# Minibinder variants against a PAS domain-containing protein from Rhabditida

Target sequence: MPVVKRGLVAPQNTFLENVIRRCNNSDTSFILANAQIVEYPIVYCNDGFAKMVGYSRAEIMQKPCSLSFMHADYSGPEAVRKIQNALDMCQHEQTEIGLRKKNRSLLWLLVHIAPIKNDRNQVVLYLCQFRDITPLKQPLDDENNKDKDALISFVL

Starting binder: GLSNAEIEEIFEEQLAELDVLEKRFEDPNLSLRQLWRLHYATQAAQDKVKAPDVKDPDLKKERKEVIEQFDDLIIAILKKLQKKGGDADAWKN

The predicted pose of the binder on its target:
């Protein structure tokens, strides 16, 4: 079955506008990157992303959208490879990665990478969306250890 | 910090800059490189609107409205960049 061509033109034009307008009105974090320049430099980020990572927007622009400038020893080579492969191969990807904020504190992200195409099916931008999952990665304190044990018993 | 009058002056200055940027965007013959330069200039001007510490609620509302006007131009430029971005190798590298 051939792909319906009308979807490639119309959704691509409204998708970018919807992302910027809708995500800026929520607590989401995202960037856009130039997919046609080596290392895929960041060309836009919303305020949610800048606040989340602790860098100013000016410091973020032109940095690699892989966020290699935020890699830490705990970033994990598998997550780094998955992100880099998705960017180099123009693929959709979702993965978790550990990073270091500007103030050097721990940041765990759920990363979602999506290529953005023009009406000639050329990948021009990457949309990278992020959710801060750091609370899910931190050890629980003693109070939460009892709550965790009770939850485990309930689920089993 | 800046006074409310100084903050309003920043907003007025950047809205005047936005008018200049919008006129440049109206040129149908902009190159891909000129569109990228316009994009970064628009973001830089918007960042100047975002920079002050604003405490007054009416000024916070005004700032949001100014930021949204910049977003309108940013979105328009990015849509044109998306459309033109595969045409050439003018992006270089």
């Amino acid at each position: 079955m051939p792909v319906v061509k009308r979807g490639l033109v119309a959704p691509q034009n409204t998708f970018l506008e919807n992302v910027i307008r809708r995500c800026n009105n929520s607590d989401t974090s995202f960037i856009l990157a130039n997919a046609q320049i080596v290392e895929y430099p960041i060309v836009y980020c919303n305020d949610g992303f800048a606040k989340m990572v602790g860098y100013s927007r000016a410091e973020i622009m032109q940095k690699p959208c892989s966020l290699s400038f935020m890699h830490a020893d705990y970033s994990g080579p598998e997550a780094v490879r998955k992100i880099q492969n998705a960017l180099d191969m123009c693929q959709h990807e979702q993965t978790e990665i550990g990073l270091r904020k500007k103030n050097r504190s721990l940041l765990w992200l759920l990363v979602h990478i999506a290529p953005i195409k023009n009406d000639r099916n050329q990948v021009v931008l990457y949309l990278c969306q992020f959710r801060d999952i750091t609370p899910l990665k931190q050890p629980l304190d003693d109070e939460n250890n009892k709550d965790k044990d009770a939850l485990i018993s309930f689920v089993l | 910090g800046l006074s409310n009058a100084e903050i309003e002056e920043i907003f007025e200055e950047q809205l005047a800059e936005l008018d200049v940027l919008e006129k440049r965007f109206e040129d149908p013959n902009l190159s891909l490189r000129q569109l990228w330069r316009l994009h970064y200039a628009t973001q830089a001007a918007q960042d100047k609107v975002k920079a002050p510490d604003v405490k007054d609620p009416d000024l916070k509302k005004e700032r949001k409205e100014v930021i949204e006007q910049f977003d309108d131009l940013i979105i328009a430029i990015l849509k044109k960049l998306q459309k033109k971005g595969g045409d050439a190798d003018a992006w270089k590298n």

All structures and binding effects here are computed rather than measured, and they could be mistaken.

## Around target V43, L32 and N34

When H39R is applied to the starting binder, the first baseline, contact with the target is predicted to weaken. H39, on the binder's helix 2, hydrogen bonds to the backbone of V43 in a target strand, and arginine keeps that bond. Nearby, however, binder Q43 loses its hydrogen bonds to target V43 and R57, and binder Q46 loses its own to R57. The long, charged side chain may unsettle this polar network, and H39 stays.

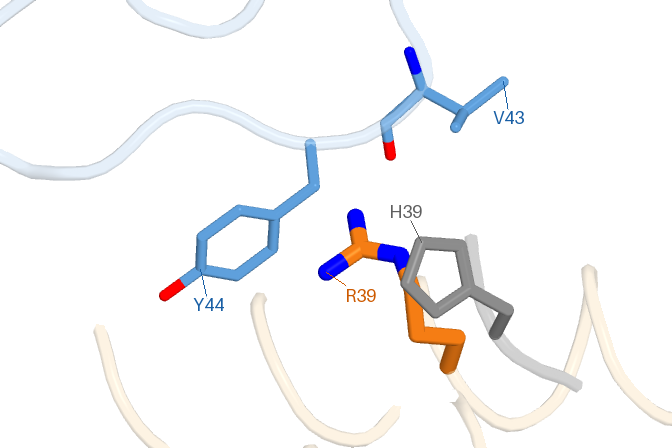
H39R beside target V43 and Y44, with the old side chain in gray, the new one in orange and target residues in blue. The close-ups each come from a single predicted structure, whose polar contacts are dashed; the description keeps to bonds found in a majority of the models.

Adding L78R to the binder is expected to make binding far weaker. L78, on helix 3, only grazes target L16, I20 and L32, but all of these are hydrophobic. The variant cannot be placed reliably on the target, so its contacts are unknown. A likely cause is the cost of putting a large, charged group among nonpolar side chains. The baseline keeps L78.

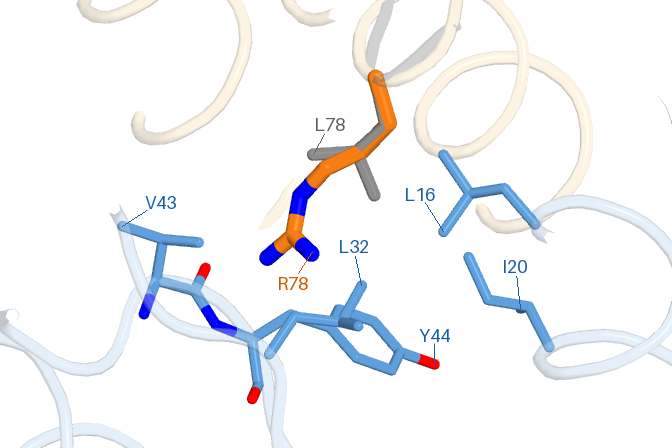
L78R laid onto the earlier design's pose, with target L16, I20, L32, V43 and Y44.

With W36Y, the modelled binder may well bind the target more avidly. W36, on helix 2, rests against target strand residues N34 and V43. Tyrosine keeps an aromatic ring on V43 and adds a hydrogen bond to N34. Elsewhere, binder L78 settles against target L32, while binder K50 loses its packing against target D47. A smaller ring with a polar tip seems to suit this partly polar patch. W36Y enters the baseline.

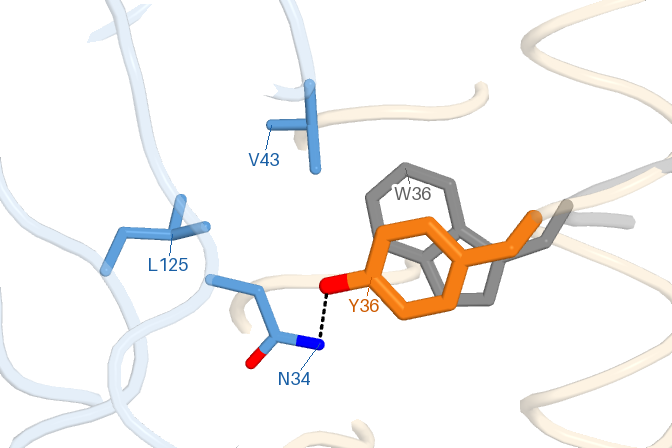
W36Y with target N34, V43 and L125.

In terms of predicted binding, Y36Q makes the binder far inferior to the baseline. Glutamine only brushes target N34 and I37, giving up both the hydrogen bond to N34 and the packing against V43. Binder K50 regains its packing against target D47, but binder L78 draws away from target L32, and binder Q82 from target L16 and I116. Polarity alone apparently cannot replace the ring, so Y36 stays.

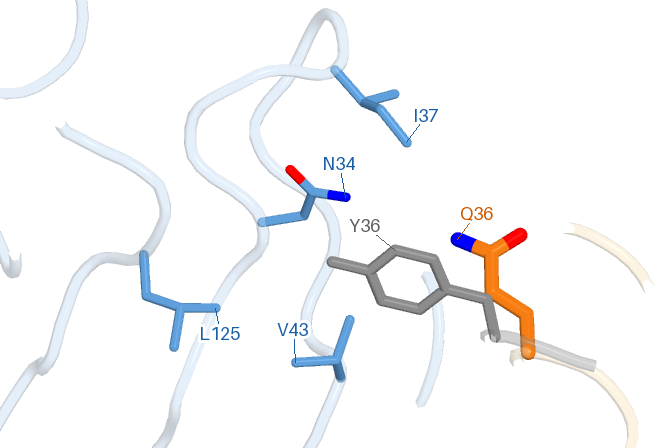
Y36Q with target N34, I37, V43 and L125.

## The binder's loop and the patch at target Q62

When G86F is applied, the computed hold on the target weakens sharply. G86 lies in the loop after helix 3, where its backbone hydrogen bonds to target Q36 and Q122. Phenylalanine keeps the Q36 bond and lies against target N34, Q36 and L125, but the Q122 bond goes. Binder D47, L78 and Q82 also lose packing against target R57, L32 and I116, respectively. The ring may gain its contacts at the expense of how both helices sit, and it is not kept.

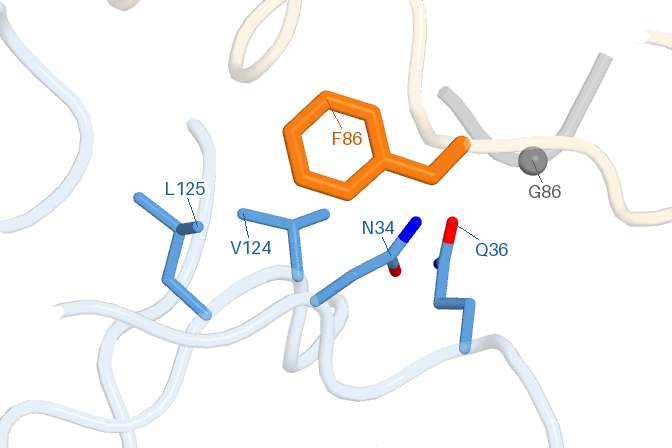
G86F with target N34, Q36, V124 and L125, the old binder laid onto the new pose.

Adding Y40F to the binder is predicted to make binding tighter. In the baseline, Y40 on helix 2 leans on target loop residues M61 and Q62. Phenylalanine retains these contacts and also reaches target V43, although binder Q43 loses its hydrogen bond to target R57. Removing the hydroxyl plausibly lets the ring sit more comfortably beside the nonpolar valine and methionine. The baseline becomes W36Y+Y40F.

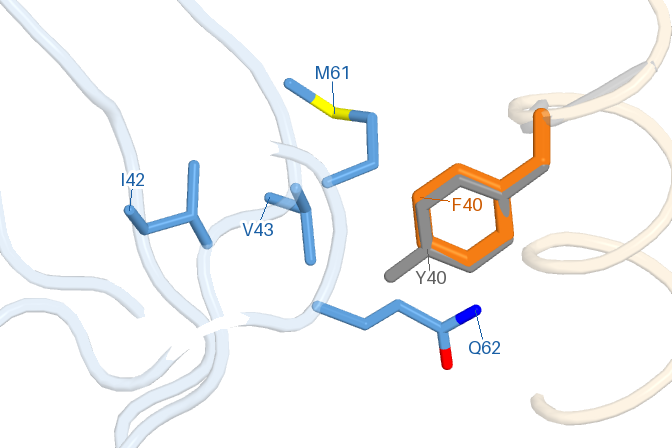
Y40F with target I42, V43, M61 and Q62.

With G86L, the binder is expected to bind the target much less avidly. The glycine's backbone hydrogen bond to target Q36 gives way to leucine contacts with target N118, R120 and Q122, and the binder shifts on the target. Binder Q43 recovers its bond to target R57, but binder Y36 loses packing against target N34, as does binder Q82 against target L16 and I116. Together with G86F, this suggests that the loop needs glycine's small size or backbone freedom. G86 stays.

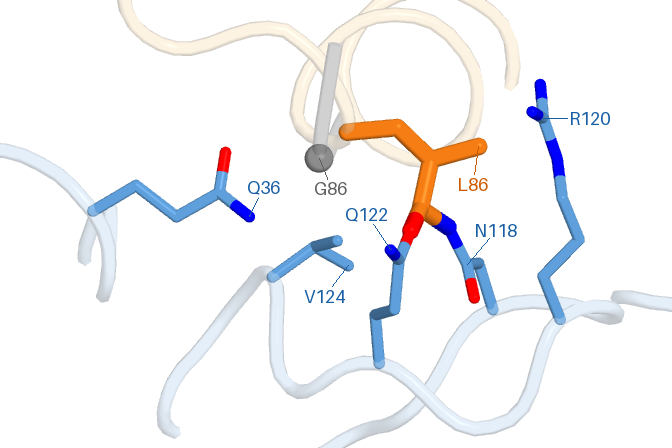
G86L with target Q36, N118, R120, Q122 and V124.

## Along the binder's helix 3

In terms of predicted binding, L81I leaves the binder about on par with the baseline. L81 has no consistent contact with the target, and isoleucine merely skims target V124. Around target R57, binder Q43 trades packing for a hydrogen bond and binder Q46 loses its bond. Binder L78 also comes away from target Y44. A conservative swap at the rim of the interface seems to matter little, and the baseline keeps L81.

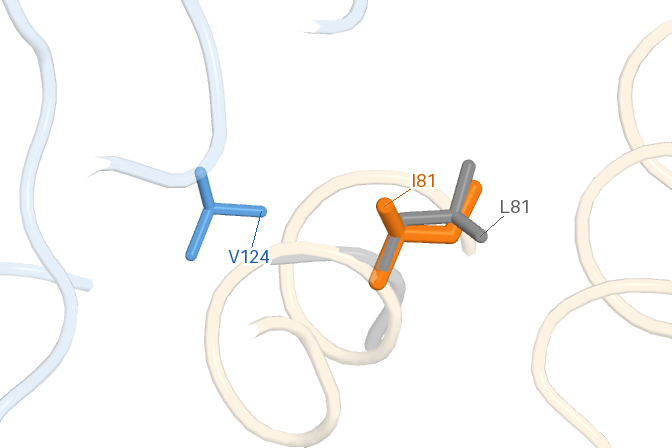
L81I with target V124.

When Q82I is applied, modelled binding persists roughly unchanged. Q82 nestles against target L16, I116 and V124 and hydrogen bonds to the backbone of target K117. Isoleucine cannot make that side-chain bond and meets target N118 and L125 instead, while binder L78 exchanges contact with target Y44 for L16. The new packing may offset what is lost. The mutation is not carried forward.

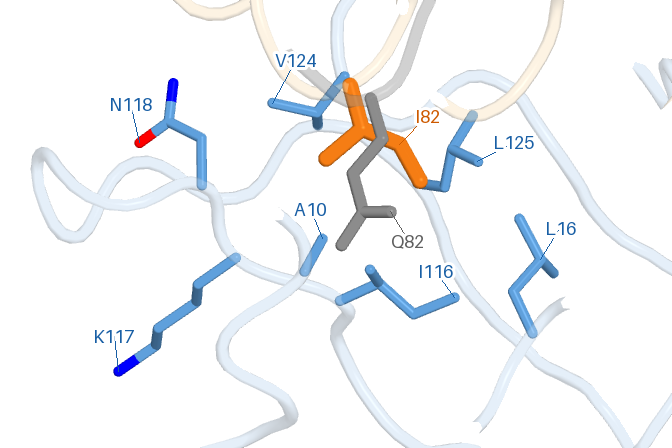
Q82I with target L16, I116, K117, N118, V124 and L125.

Adding I75T to the binder is predicted to make binding far weaker. I75 sits against E17, I20 and R21 on a target helix, where it can cover both I20 and the nonpolar stems of the charged residues. Threonine is also branched, but it is smaller and polar, and the variant yields no dependable bound structure. Loss of hydrophobic cover is a reasonable inference, though there are no new contacts to confirm it. I75 stays.

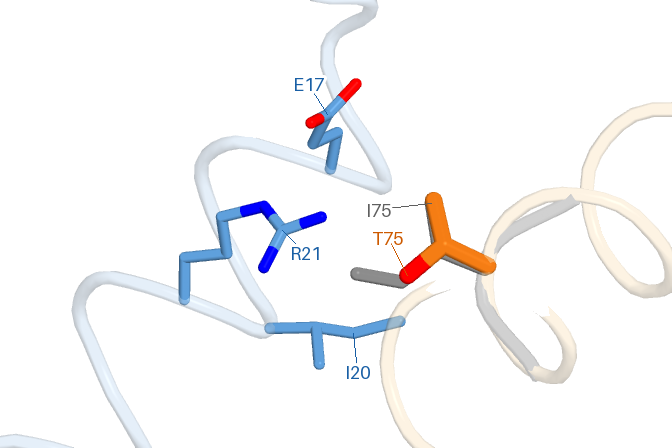
I75T laid onto the earlier design's pose, with target E17, I20 and R21.

With I75R, the binder is likewise expected to bind far less avidly. Arginine could in principle pair with target E17, but it would also bring positive charge close to target R21 and replace the compact nonpolar group on I20. Again, the binder's placement is too uncertain to read contacts from. Both substitutions point to a need for a hydrophobic side chain here, and the baseline is unchanged.

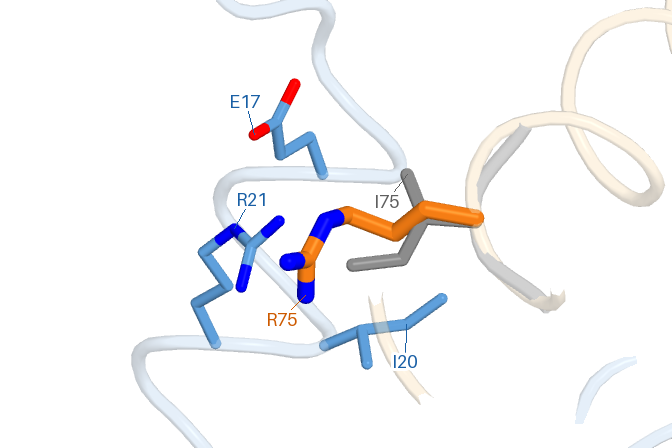
I75R laid onto the earlier design's pose, with target E17, I20 and R21.

## Opposite target V43 and E17

In terms of computed binding, H39L makes the binder superior to the baseline. Here H39 both touches target V43 and hydrogen bonds to its backbone, whereas leucine keeps only the packing. Along helix 2, binder Q43 gains contact with target Y44 and binder K50 with target D47, though L78 on helix 3 loses contact with Y44. A nonpolar fit against the valine appears to be worth more than the hydrogen bond. The baseline becomes W36Y+H39L+Y40F.

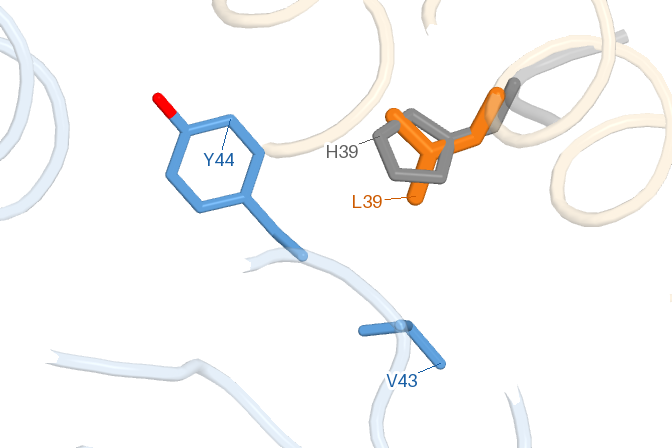
H39L with target V43 and Y44.

When K79T is applied, predicted affinity stays about the same. K79, on helix 3, lies along target N13 and E17 and forms a salt bridge with E17. Threonine gives these up and touches target Q12. Binder E22, I75 and L78 gain contacts with target V9, Q12 and Y44, respectively. Either these compensate or the salt bridge contributes little, as is common for charges exposed to water. The baseline keeps K79.

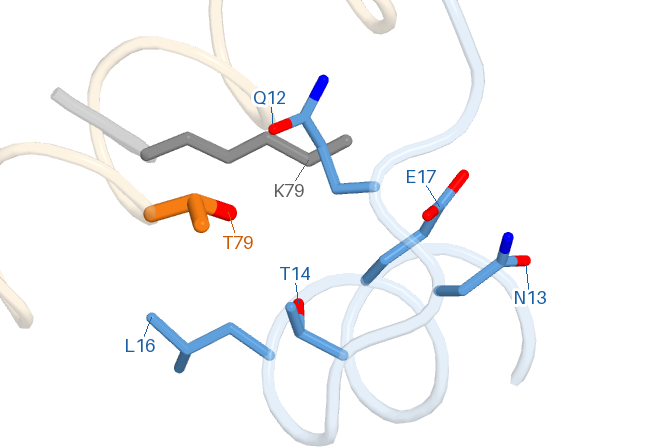
K79T with target Q12, N13, T14, L16 and E17.

Adding L39N to the binder is expected to make binding weaker. Asparagine restores the hydrogen bond to the backbone of target V43 but loses leucine's packing there. Binder L78 moves from target L32 to V43 and Y44, and binder Y36 and Q43 lose packing against target N34 and R57, respectively. Histidine, arginine and asparagine all make the backbone bond and all rank below leucine, which suggests that hydrophobic contact matters more at this position. L39 stays.

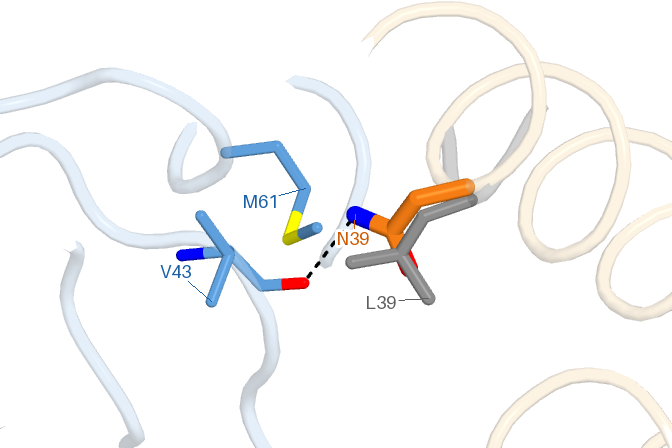
L39N with target V43 and M61.

With F40S, the modelled binder may well bind the target much as before. F40 rests on target V43, M61 and Q62, while serine makes no lasting contact, so the contacts do not explain the tie. The earlier gain from Y40F may owe more to removing an awkwardly placed tyrosine hydroxyl than to the ring's packing. The baseline keeps F40.

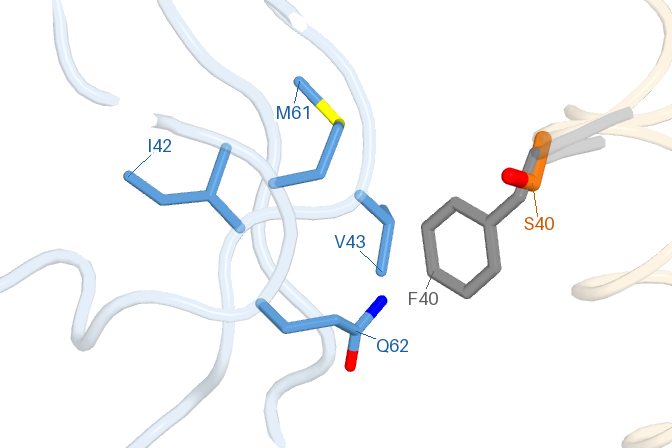
F40S with target I42, V43, M61 and Q62.

## The whole interface

The best design in the series is W36Y+H39L+Y40F, which is predicted to bind far better than the start.

Final binder: GLSNAEIEEIFEEQLAELDVLEKRFEDPNLSLRQLYRLLFATQAAQDKVKAPDVKDPDLKKERKEVIEQFDDLIIAILKKLQKKGGDADAWKN

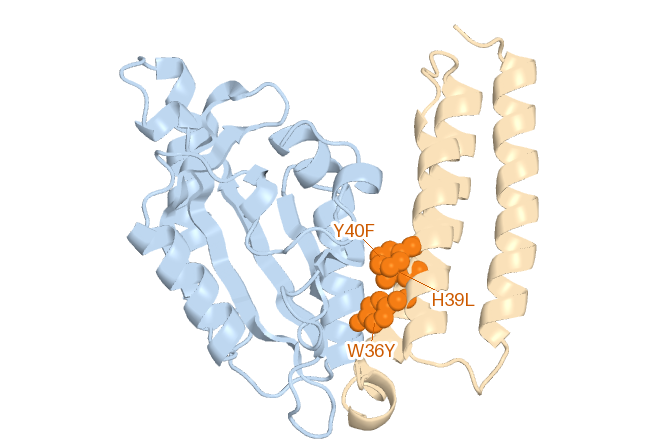
The final complex, with the target in pale blue, the binder in pale orange and the side chains of W36Y+H39L+Y40F as orange spheres.

On the binder's helix 2, the predictions favor covering target V43 with an aromatic ring at position 36, preferably tyrosine, and a nonpolar side chain such as leucine at 39. Position 40 does better with phenylalanine than with tyrosine, but also tolerates serine. Further along, binder Q43, Q46 and D47 engage target R57, and binder K50 pairs with target D47, although no trial tests these polar positions directly.

On helix 3, the predictions favor hydrophobic I75 against the target helix bearing I20, and L78 beside target L32. The following loop does best with glycine at 86. Binder positions 79, 81 and 82 accept the mutations tried without clear gain. The changes to avoid, according to these predictions, are glutamine at 36, polar or charged side chains at 39 and 75, arginine at 78, and bulk at 86, even where that bulk adds contacts of its own.